# Fitting a minibinder to a four helix bundle protein

How do you cover a greasy patch that is ringed with charges? The target here, a four helix bundle protein, presents aromatic and aliphatic side chains among lysines and acidic residues. A binder has to shield the nonpolar surface from water while leaving each polar group with either solvent or a partner.

Target sequence: MPTIKSFEELPVWKDARKFANKIYNLTNKFPKEENYGLTSQITRATVSIGSNIAEGFDRYSKKDFIKFLIIARGSISEIQNDLYIALDLKYIKQNDFQETYALAKELGKQINGFIKYLRLYDKNNSKDGKVNEEYCKYDF

Starting minibinder, 72 residues: PPSSYSDDSTVDEQLEFLKSLHAKLAKEYTFERKDIAAAIKEIEANDDDDEMRYNIKVLVNVLLFLLNEHDH

The two are predicted to dock like this:
């Protein structure tokens, strides 16, 4: 079977890839003085999202994957902070900020949902079980 | 404004669907990659329902991981 690299099929990975392209295009608006500062930080953080998703997926362990997904979520928070800095310094306009920040939130929400389901599934396996009653509370 | 009327009804239907599919995942691994492809098409078909689209995306992520874990 040649297709062992199935992380490319993950919606979350596809969205991380699109988000990274968005961030790189946005940094074209940053001044060159930031090349080793804000630009470097925000682009490194966005690359980290996709790479942690891909690496965690290849571990074939729910517990390990969750650890990588948590790191990816942390990188999203870092990007959100950096977007405020870029806005405050007037490197980007309000509409670019709002659009990019909303995409970051959507990606973070997807990662949070992924982590939540993996944790719930792991509990069910270890308990030979039924879905926990906490499913009844809108929490998938 | 609260979106608790018809949104709650739609969310209830999505919740029951996801609970059923999650129970299958927890027990049996009774799905195939073609079922995942169908779920992805459902994401595209529900462009107007952001909440349903997100729920299906999350579920597809989980299904793909579990299927891959099972095969290895």
């Amino acid at each position: 079977m040649p297709t062992i690299k199935s992380f490319e099929e993950l919606p979350v990975w596809k969205d991380a890839r699109k988000f990274a392209n968005k961030i790189y295009n946005l940094t074209n608006k940053f001044p060159k003085e930031e090349n080793y500062g804000l630009t470097s930080q925000i682009t490194r953080a966005t690359v980290s999202i996709g790479s942690n998703i891909a690496e965690g997926f290849d571990r074939y362990s729910k517990k390990d994957f969750i650890k990588f997904l948590i790191i990816a979520r942390g990188s999203i928070s870092e990007i959100q902070n950096d977007l405020y800095i870029a806005l405050d310094l007037k490197y980007i306009k309000q509409n670019d900020f709002q659009e990019t920040y909303a995409l970051a939130k959507e990606l973070g929400k997807q990662i949070n949902g992924f982590i939540k389901y993996l944790r719930l599934y792991d509990k069910n396996n270890s308990k030979d079980g039924k879905v926990n009653e906490e499913y009844c509370k809108y929490d998938f | 404004p609260p979106s608790s009327y018809s949104d709650d009804s739609t969310v209830d239907e999505q919740l029951e669907f996801l609970k059923s599919l999650h129970a299958k995942l927890a027990k049996e691994y009774t799905f195939e990659r073609k079922d995942i492809a169908a779920a992805i098409k459902e994401i595209e078909a529900n462009d107007d329902d952001d909440e349903m689209r997100y729920n299906i995306k999350v579920l597809v992520n989980v299904l793909l991981f579990l299927l891959n874990e099972h095969d290895h």

Every structure and binding outcome below is a computed prediction, with no measurement behind it.

The starting design meets the target mainly through helix 3, with some help from helices 1 and 2. Each variant adds script-chosen mutations to the running best, which at first is the starting design. Mutations always refer to the binder.

## Helix 3 and its supporting helices

L18K with R33K is expected to reduce affinity. In the starting binder, L18 on helix 1 grazes target Y117, and R33 on helix 2 forms a salt bridge with target E9. The variant cannot be placed reliably on the target. Lysine keeps the charge at 33 with less reach, while a charge at 18 may disturb the binder's own packing.

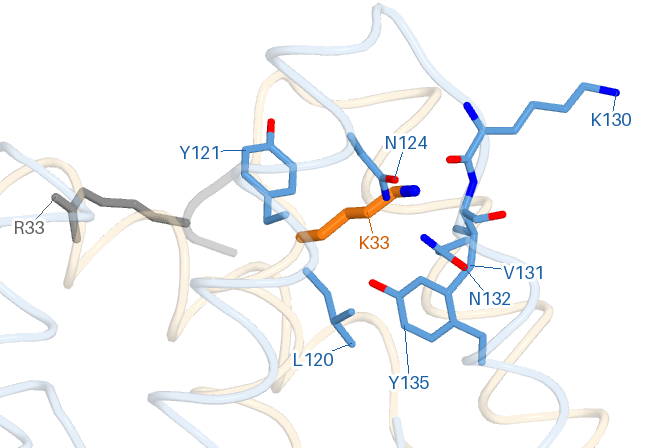
R33K is overlaid on the earlier pose near target L120, Y121 and N124, with the old side chain gray, the new one orange and target residues blue. In every panel, a dashed line is a polar contact in that particular model; the text follows the consensus of the predictions, so the two can differ.

N61Y with H72L ranks worse. Binder N61, in the middle of helix 3, nestles against target P11, V12 and F114, hydrogen bonding to Q110 and the V12 backbone. Binder H72 rests on target Y60. No dependable bound structure emerges, but tyrosine probably cannot reproduce the close polar fit of the small amide.

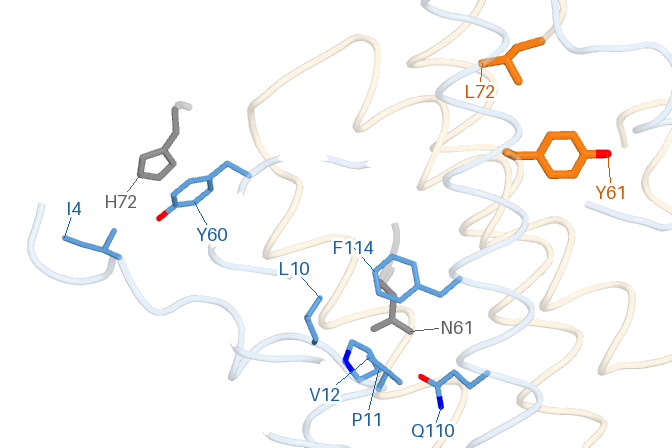
N61Y and H72L are overlaid on the earlier pose beside target P11, V12, Y60 and F114.

With Q14M and K19F, predicted binding is weaker. Neither helix 1 position has a lasting contact with the target in the starting design, and the variant's placement is uncertain, so the contacts do not explain the loss.

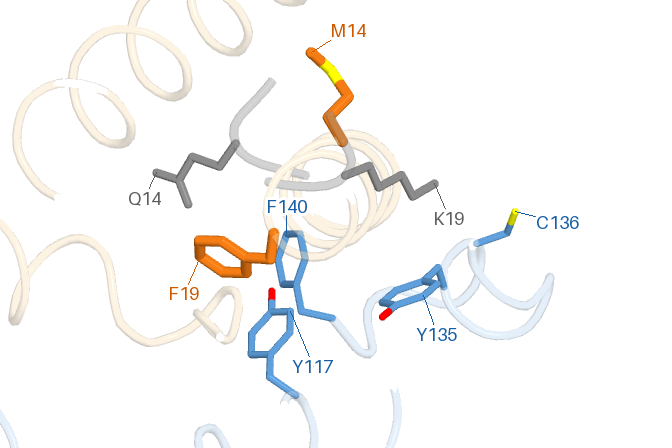
Q14M and K19F are overlaid on the earlier pose with target Y117, Y135 and F140.

The variant carrying K57Y and L66W is predicted to bind more weakly. Binder K57 lies along target P11 and Q110 and ends in a salt bridge to D15, while binder L66 meets target Y121. Tyrosine cannot supply that charge pair, and tryptophan may crowd its site, though the model offers no trustworthy complex to inspect.

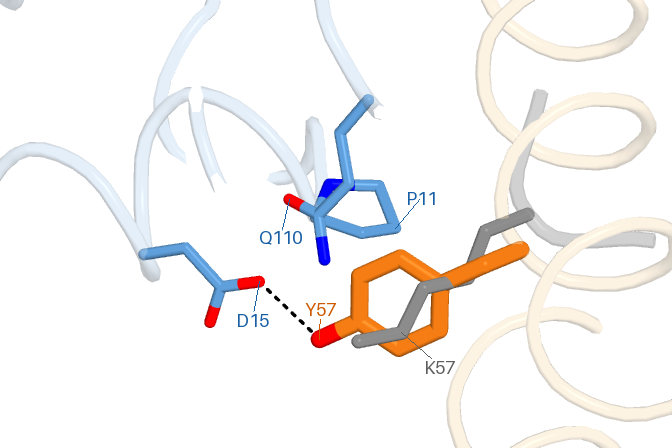
K57Y is shown with target P11, D15 and Q110.

N61T with V62Y ranks worse. The model no longer settles on a binding geometry. Threonine is polar, but may be too short to make the hydrogen bonds of binder N61. Next door, binder V62 fits against target F114 and Y117, where a tyrosine ring would need much more room.

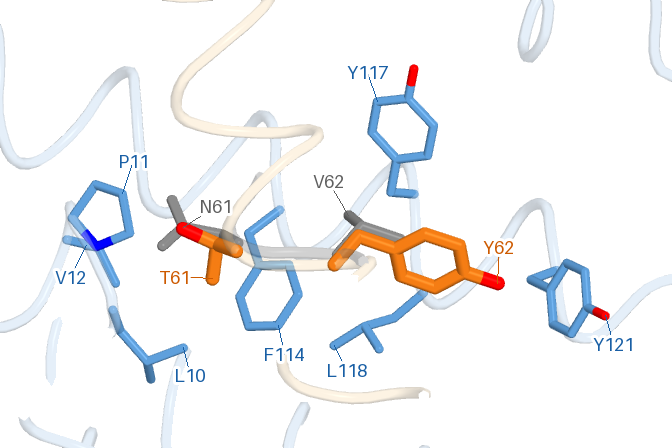
N61T and V62Y appear among target V12, F114, Y117 and Y121.

E51M and N61R together weaken predicted binding. Methionine removes the charge that pairs binder E51 with target K109, and arginine puts a long cation where the amide sat against target P11, V12 and F114. Either could be costly, and the new contacts are too uncertain to read.

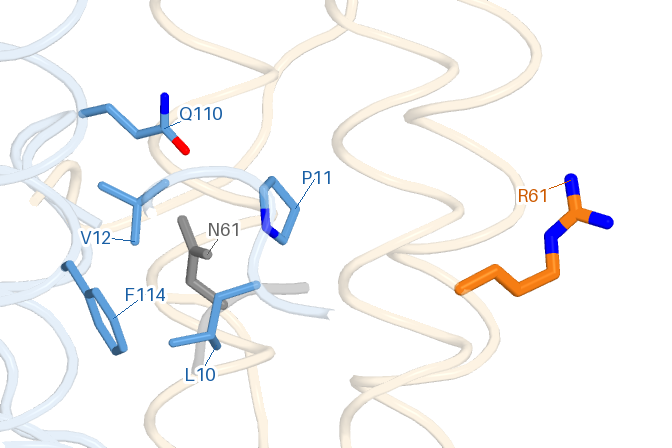
N61R is overlaid on the earlier pose with target P11, V12, Q110 and F114.

## Around the target's aromatic residues

H22L with L66V leaves predicted affinity about the same. Binder position 22 still touches target Y117, and position 66 still touches target Y121, suggesting that both rings accept a modest aliphatic partner. The binder shifts, and its E69 loses a salt bridge to target K62. Neither mutation is kept.

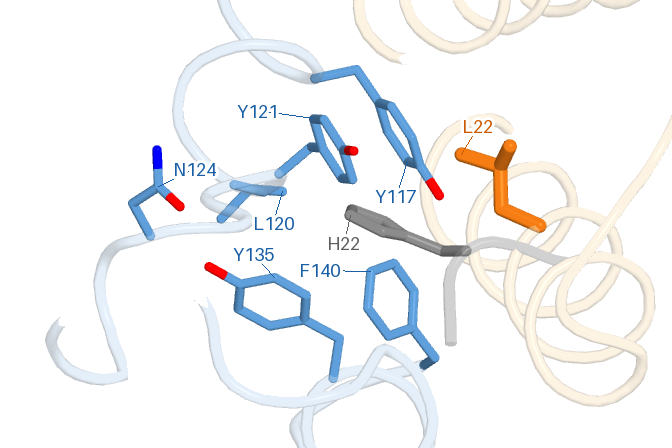
H22L is shown near target Y117, L120 and Y121.

L64D with F65W is expected to reduce affinity. Binder L64 lies against target E9 and L10, so aspartate would bring one acid close to another. Binder F65 fills a pocket lined by the target's F57, S61, K62, F65, F114 and L118, which may be too tight for tryptophan. With no reliable model of this complex, both explanations remain tentative.

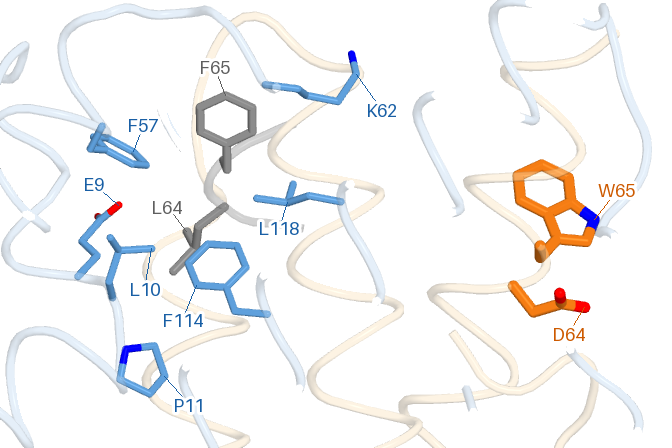
L64D and F65W are overlaid on the earlier pose with target E9, L10, F57 and F114.

A23P with N61S ranks worse. Binder A23 makes no persistent target contact, but proline could disrupt helix 1. Serine at 61 may fall short of target Q110 and the V12 backbone. The variant finds no well-defined placement, and the starting design remains the running best.

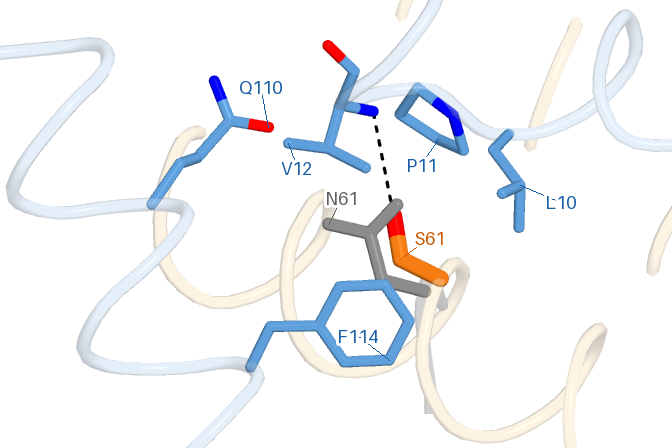
N61S is shown with target P11, V12, Q110 and F114.

## The N-terminal loop and the length of helix 3

Y5F with Y54F is expected to enhance affinity greatly. Each mutation removes only a hydroxyl, yet the binder repositions. Where binder Y54 touched target K109, F54 lies against target E106, K109, Q110 and Y138, and its backbone hydrogen bonds to Q110. In the loop, binder Y5 had no regular partner, whereas F5 covers target P11 and makes a backbone hydrogen bond to target K14.

Binder D7 also gains a salt bridge with target K18, though it approaches the like charge of target D15, and binder H22 leaves target Y117. The less polar rings may sit more comfortably against proline and the carbon stems of polar side chains, but neither mutation can be credited alone. Both enter the running best.

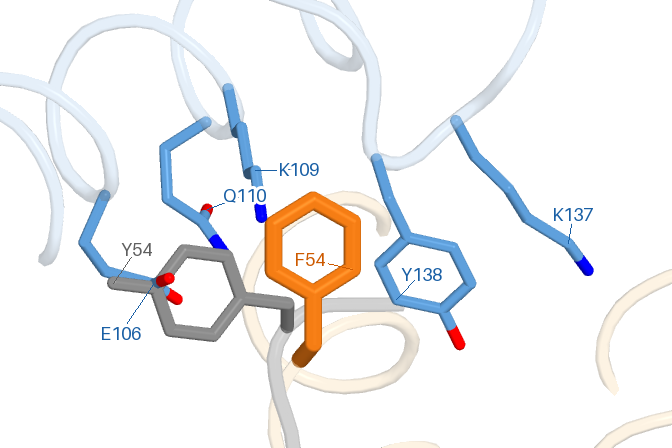
Y54F is shown among target E106, K109, Q110, K137 and Y138.

F31L with N68Y ranks about level with the running best. Binder Y68 keeps the asparagine's contacts with target F57 and Y60, reaches I4 and hydrogen bonds to Y60. Binder position 31 now brushes target Y121, while binder F5 loses its backbone bond to target K14. The added contacts bring no clear predicted gain, and the pair is set aside.

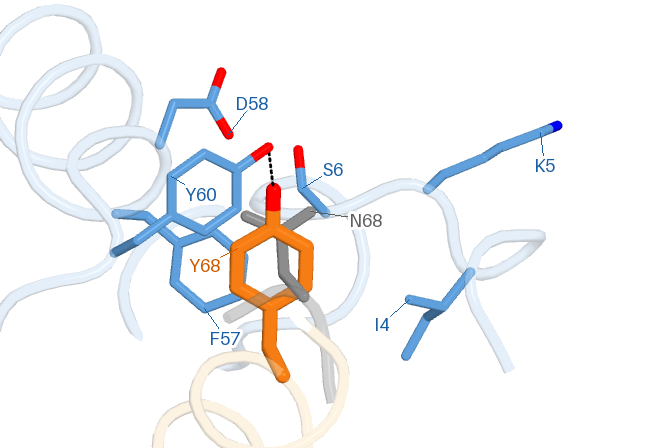
N68Y appears beside target I4, F57 and Y60.

With E42M and L64I, predicted binding is far weaker. Binder position 42 stays clear of the target. At 64, isoleucine retains target E9 and L10 but trades I4 for F57. The binder shifts, and although its R33 pairs with target E9, its F5 lets go of target P11 and K14. Branching nearer the backbone may change how helix 3 sits, though an indirect effect of E42M is also possible.

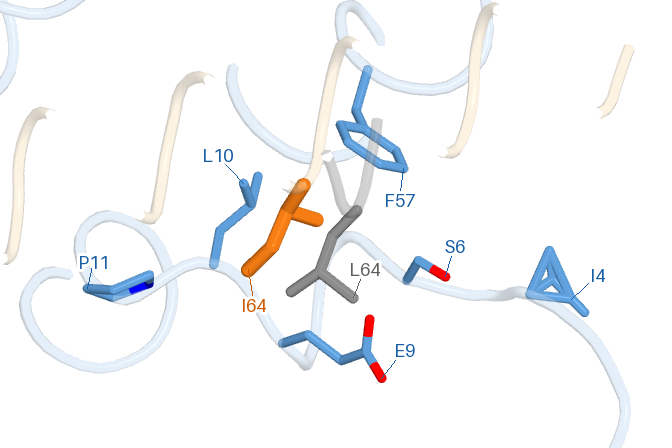
L64I is shown with target I4, E9, L10 and F57.

K57M with L59R ranks far worse. Methionine preserves the lysine's contacts with target P11 and Q110 but forfeits the salt bridge to D15. Binder L59 leaned on target Y117; arginine stays there and hydrogen bonds to target Y117 and Y121 as the binder moves. Those bonds apparently cannot make up for the lost charge pair, the cost of placing a cation at a nonpolar contact, or both.

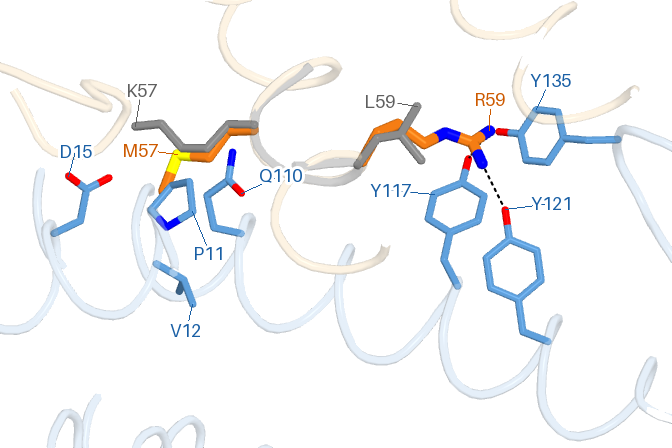
K57M and L59R are shown with target P11, D15, Y117 and Y121.

## Helix 2 and the rim of the site

The variant with A38K and A39H is predicted to bind more tightly. Binder A39 only skimmed target Y117, whereas histidine settles against the ring. Position 38 has no lasting target contact before or after. As the binder shifts, its F31 meets target L120, its E32 meets target Y121, and its D35 hydrogen bonds to that same tyrosine. The gain plausibly comes from helix 2 joining helix 3 over this aromatic surface. Both mutations are carried forward.

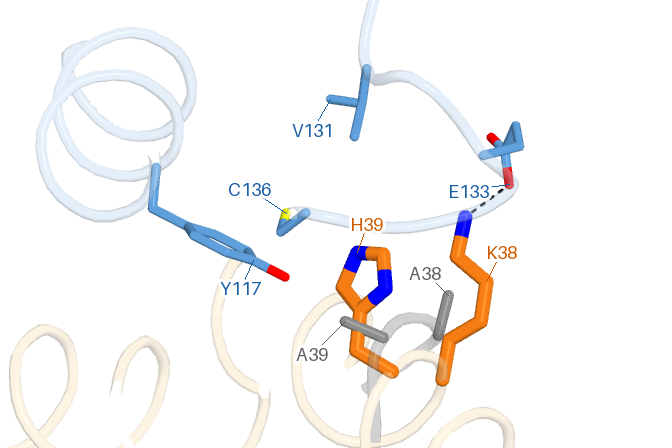
A38K and A39H are shown with target Y117, V131, E133 and C136.

F31W with N68Y makes little difference to predicted binding. Tryptophan touches target L120 and Y121, just as phenylalanine does. Binder Y68 adds target I4 to its contacts, as do binder L64 and L67, and binder D71 reaches target P2. Extra coverage at this rim again seems to count for little, and the running best is unchanged.

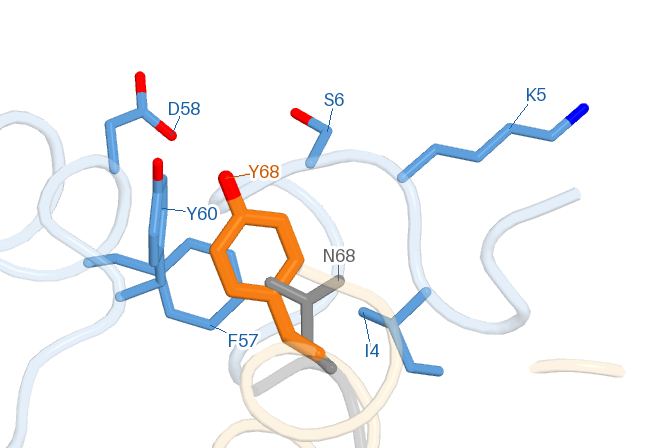
N68Y is shown near target I4, K5, F57 and Y60.

## The middle and start of helix 3

K57L with N61F is expected to reduce affinity sharply. These nonpolar side chains can make neither the salt bridge to target D15 nor the hydrogen bond to the target's V12 backbone, and no credible bound arrangement remains. Despite their greasy neighbors, both positions appear to need their polar tips.

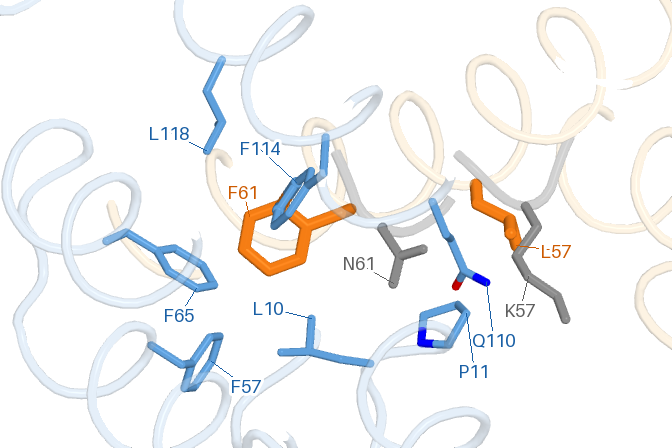
K57L and N61F appear among target L10, P11, Q110 and F114.

F54Y with N61D ranks far worse. Binder F54 touches target K109, Q110 and K137 in the running best; tyrosine keeps only K109, hydrogen bonding to its backbone. Aspartate retains the asparagine's contacts and adds a bond to target Q110, but may pay a price for burying a charge. The binder moves, and its F31, E32 and D35 lose contacts with target L120 or Y121. Either mutation could be responsible.

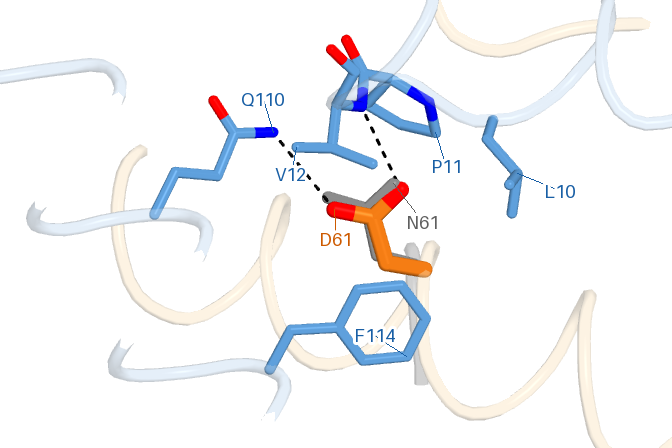
N61D is shown with target P11, V12, Q110 and F114.

After E42I and N55H, predicted affinity is essentially unchanged. Binder position 42 still has no regular target partner. Position 55 swaps glancing contacts with target Y135, C136 and K137 for an equally light touch on Y138, and binder N68 picks up target K5. These changes look peripheral, and the mutations are not retained.

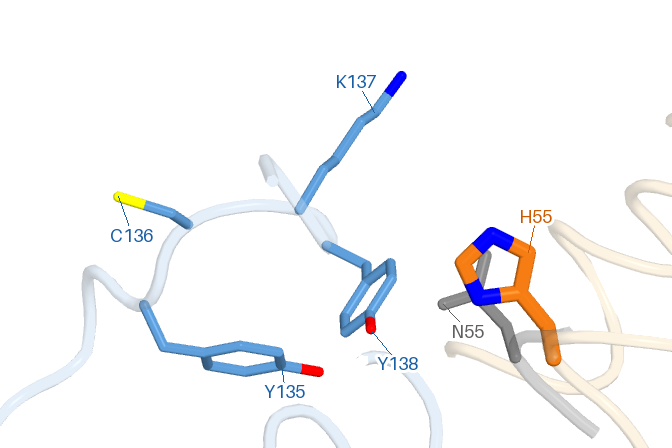
N55H is shown beside target Y135, C136, K137 and Y138.

## The interface as a whole

The best design overall carries Y5F, A38K, A39H and Y54F. It ranks far better than the start, and its interface is predicted with confidence.

Final sequence: PPSSFSDDSTVDEQLEFLKSLHAKLAKEYTFERKDIAKHIKEIEANDDDDEMRFNIKVLVNVLLFLLNEHDH

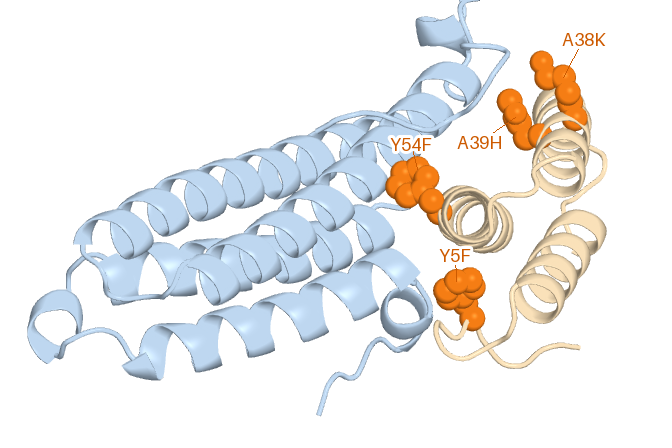
The final complex shows the target in pale blue and the binder in pale orange, with side chains that differ from the start as orange spheres.

The predictions favor a helix 3 whose nonpolar face is interrupted by well-placed polar groups. Binder F65 occupies the aromatic pocket, supported by the aliphatic V58, L59, V62 and L64. Binder K57 offers a carbon stem to target P11 and a positive charge to target D15, while binder N61 offers a small neutral amide to the target's V12 backbone. Every variant that replaces K57 or N61 ranks worse, although each also carries a second mutation.

Around that core, the predictions favor phenylalanine at binder positions 5 and 54, tested as a pair, and a helix 2 with K38 and H39 that brings the histidine against target Y117 and binder D35 against target Y121. They give no clear reward for larger rings at binder positions 31 and 68. With the same caution about paired mutations, they argue against extra bulk at binder positions 61, 62 and 65, new charges at 59, 61 and 64, and even a change of branching at 64.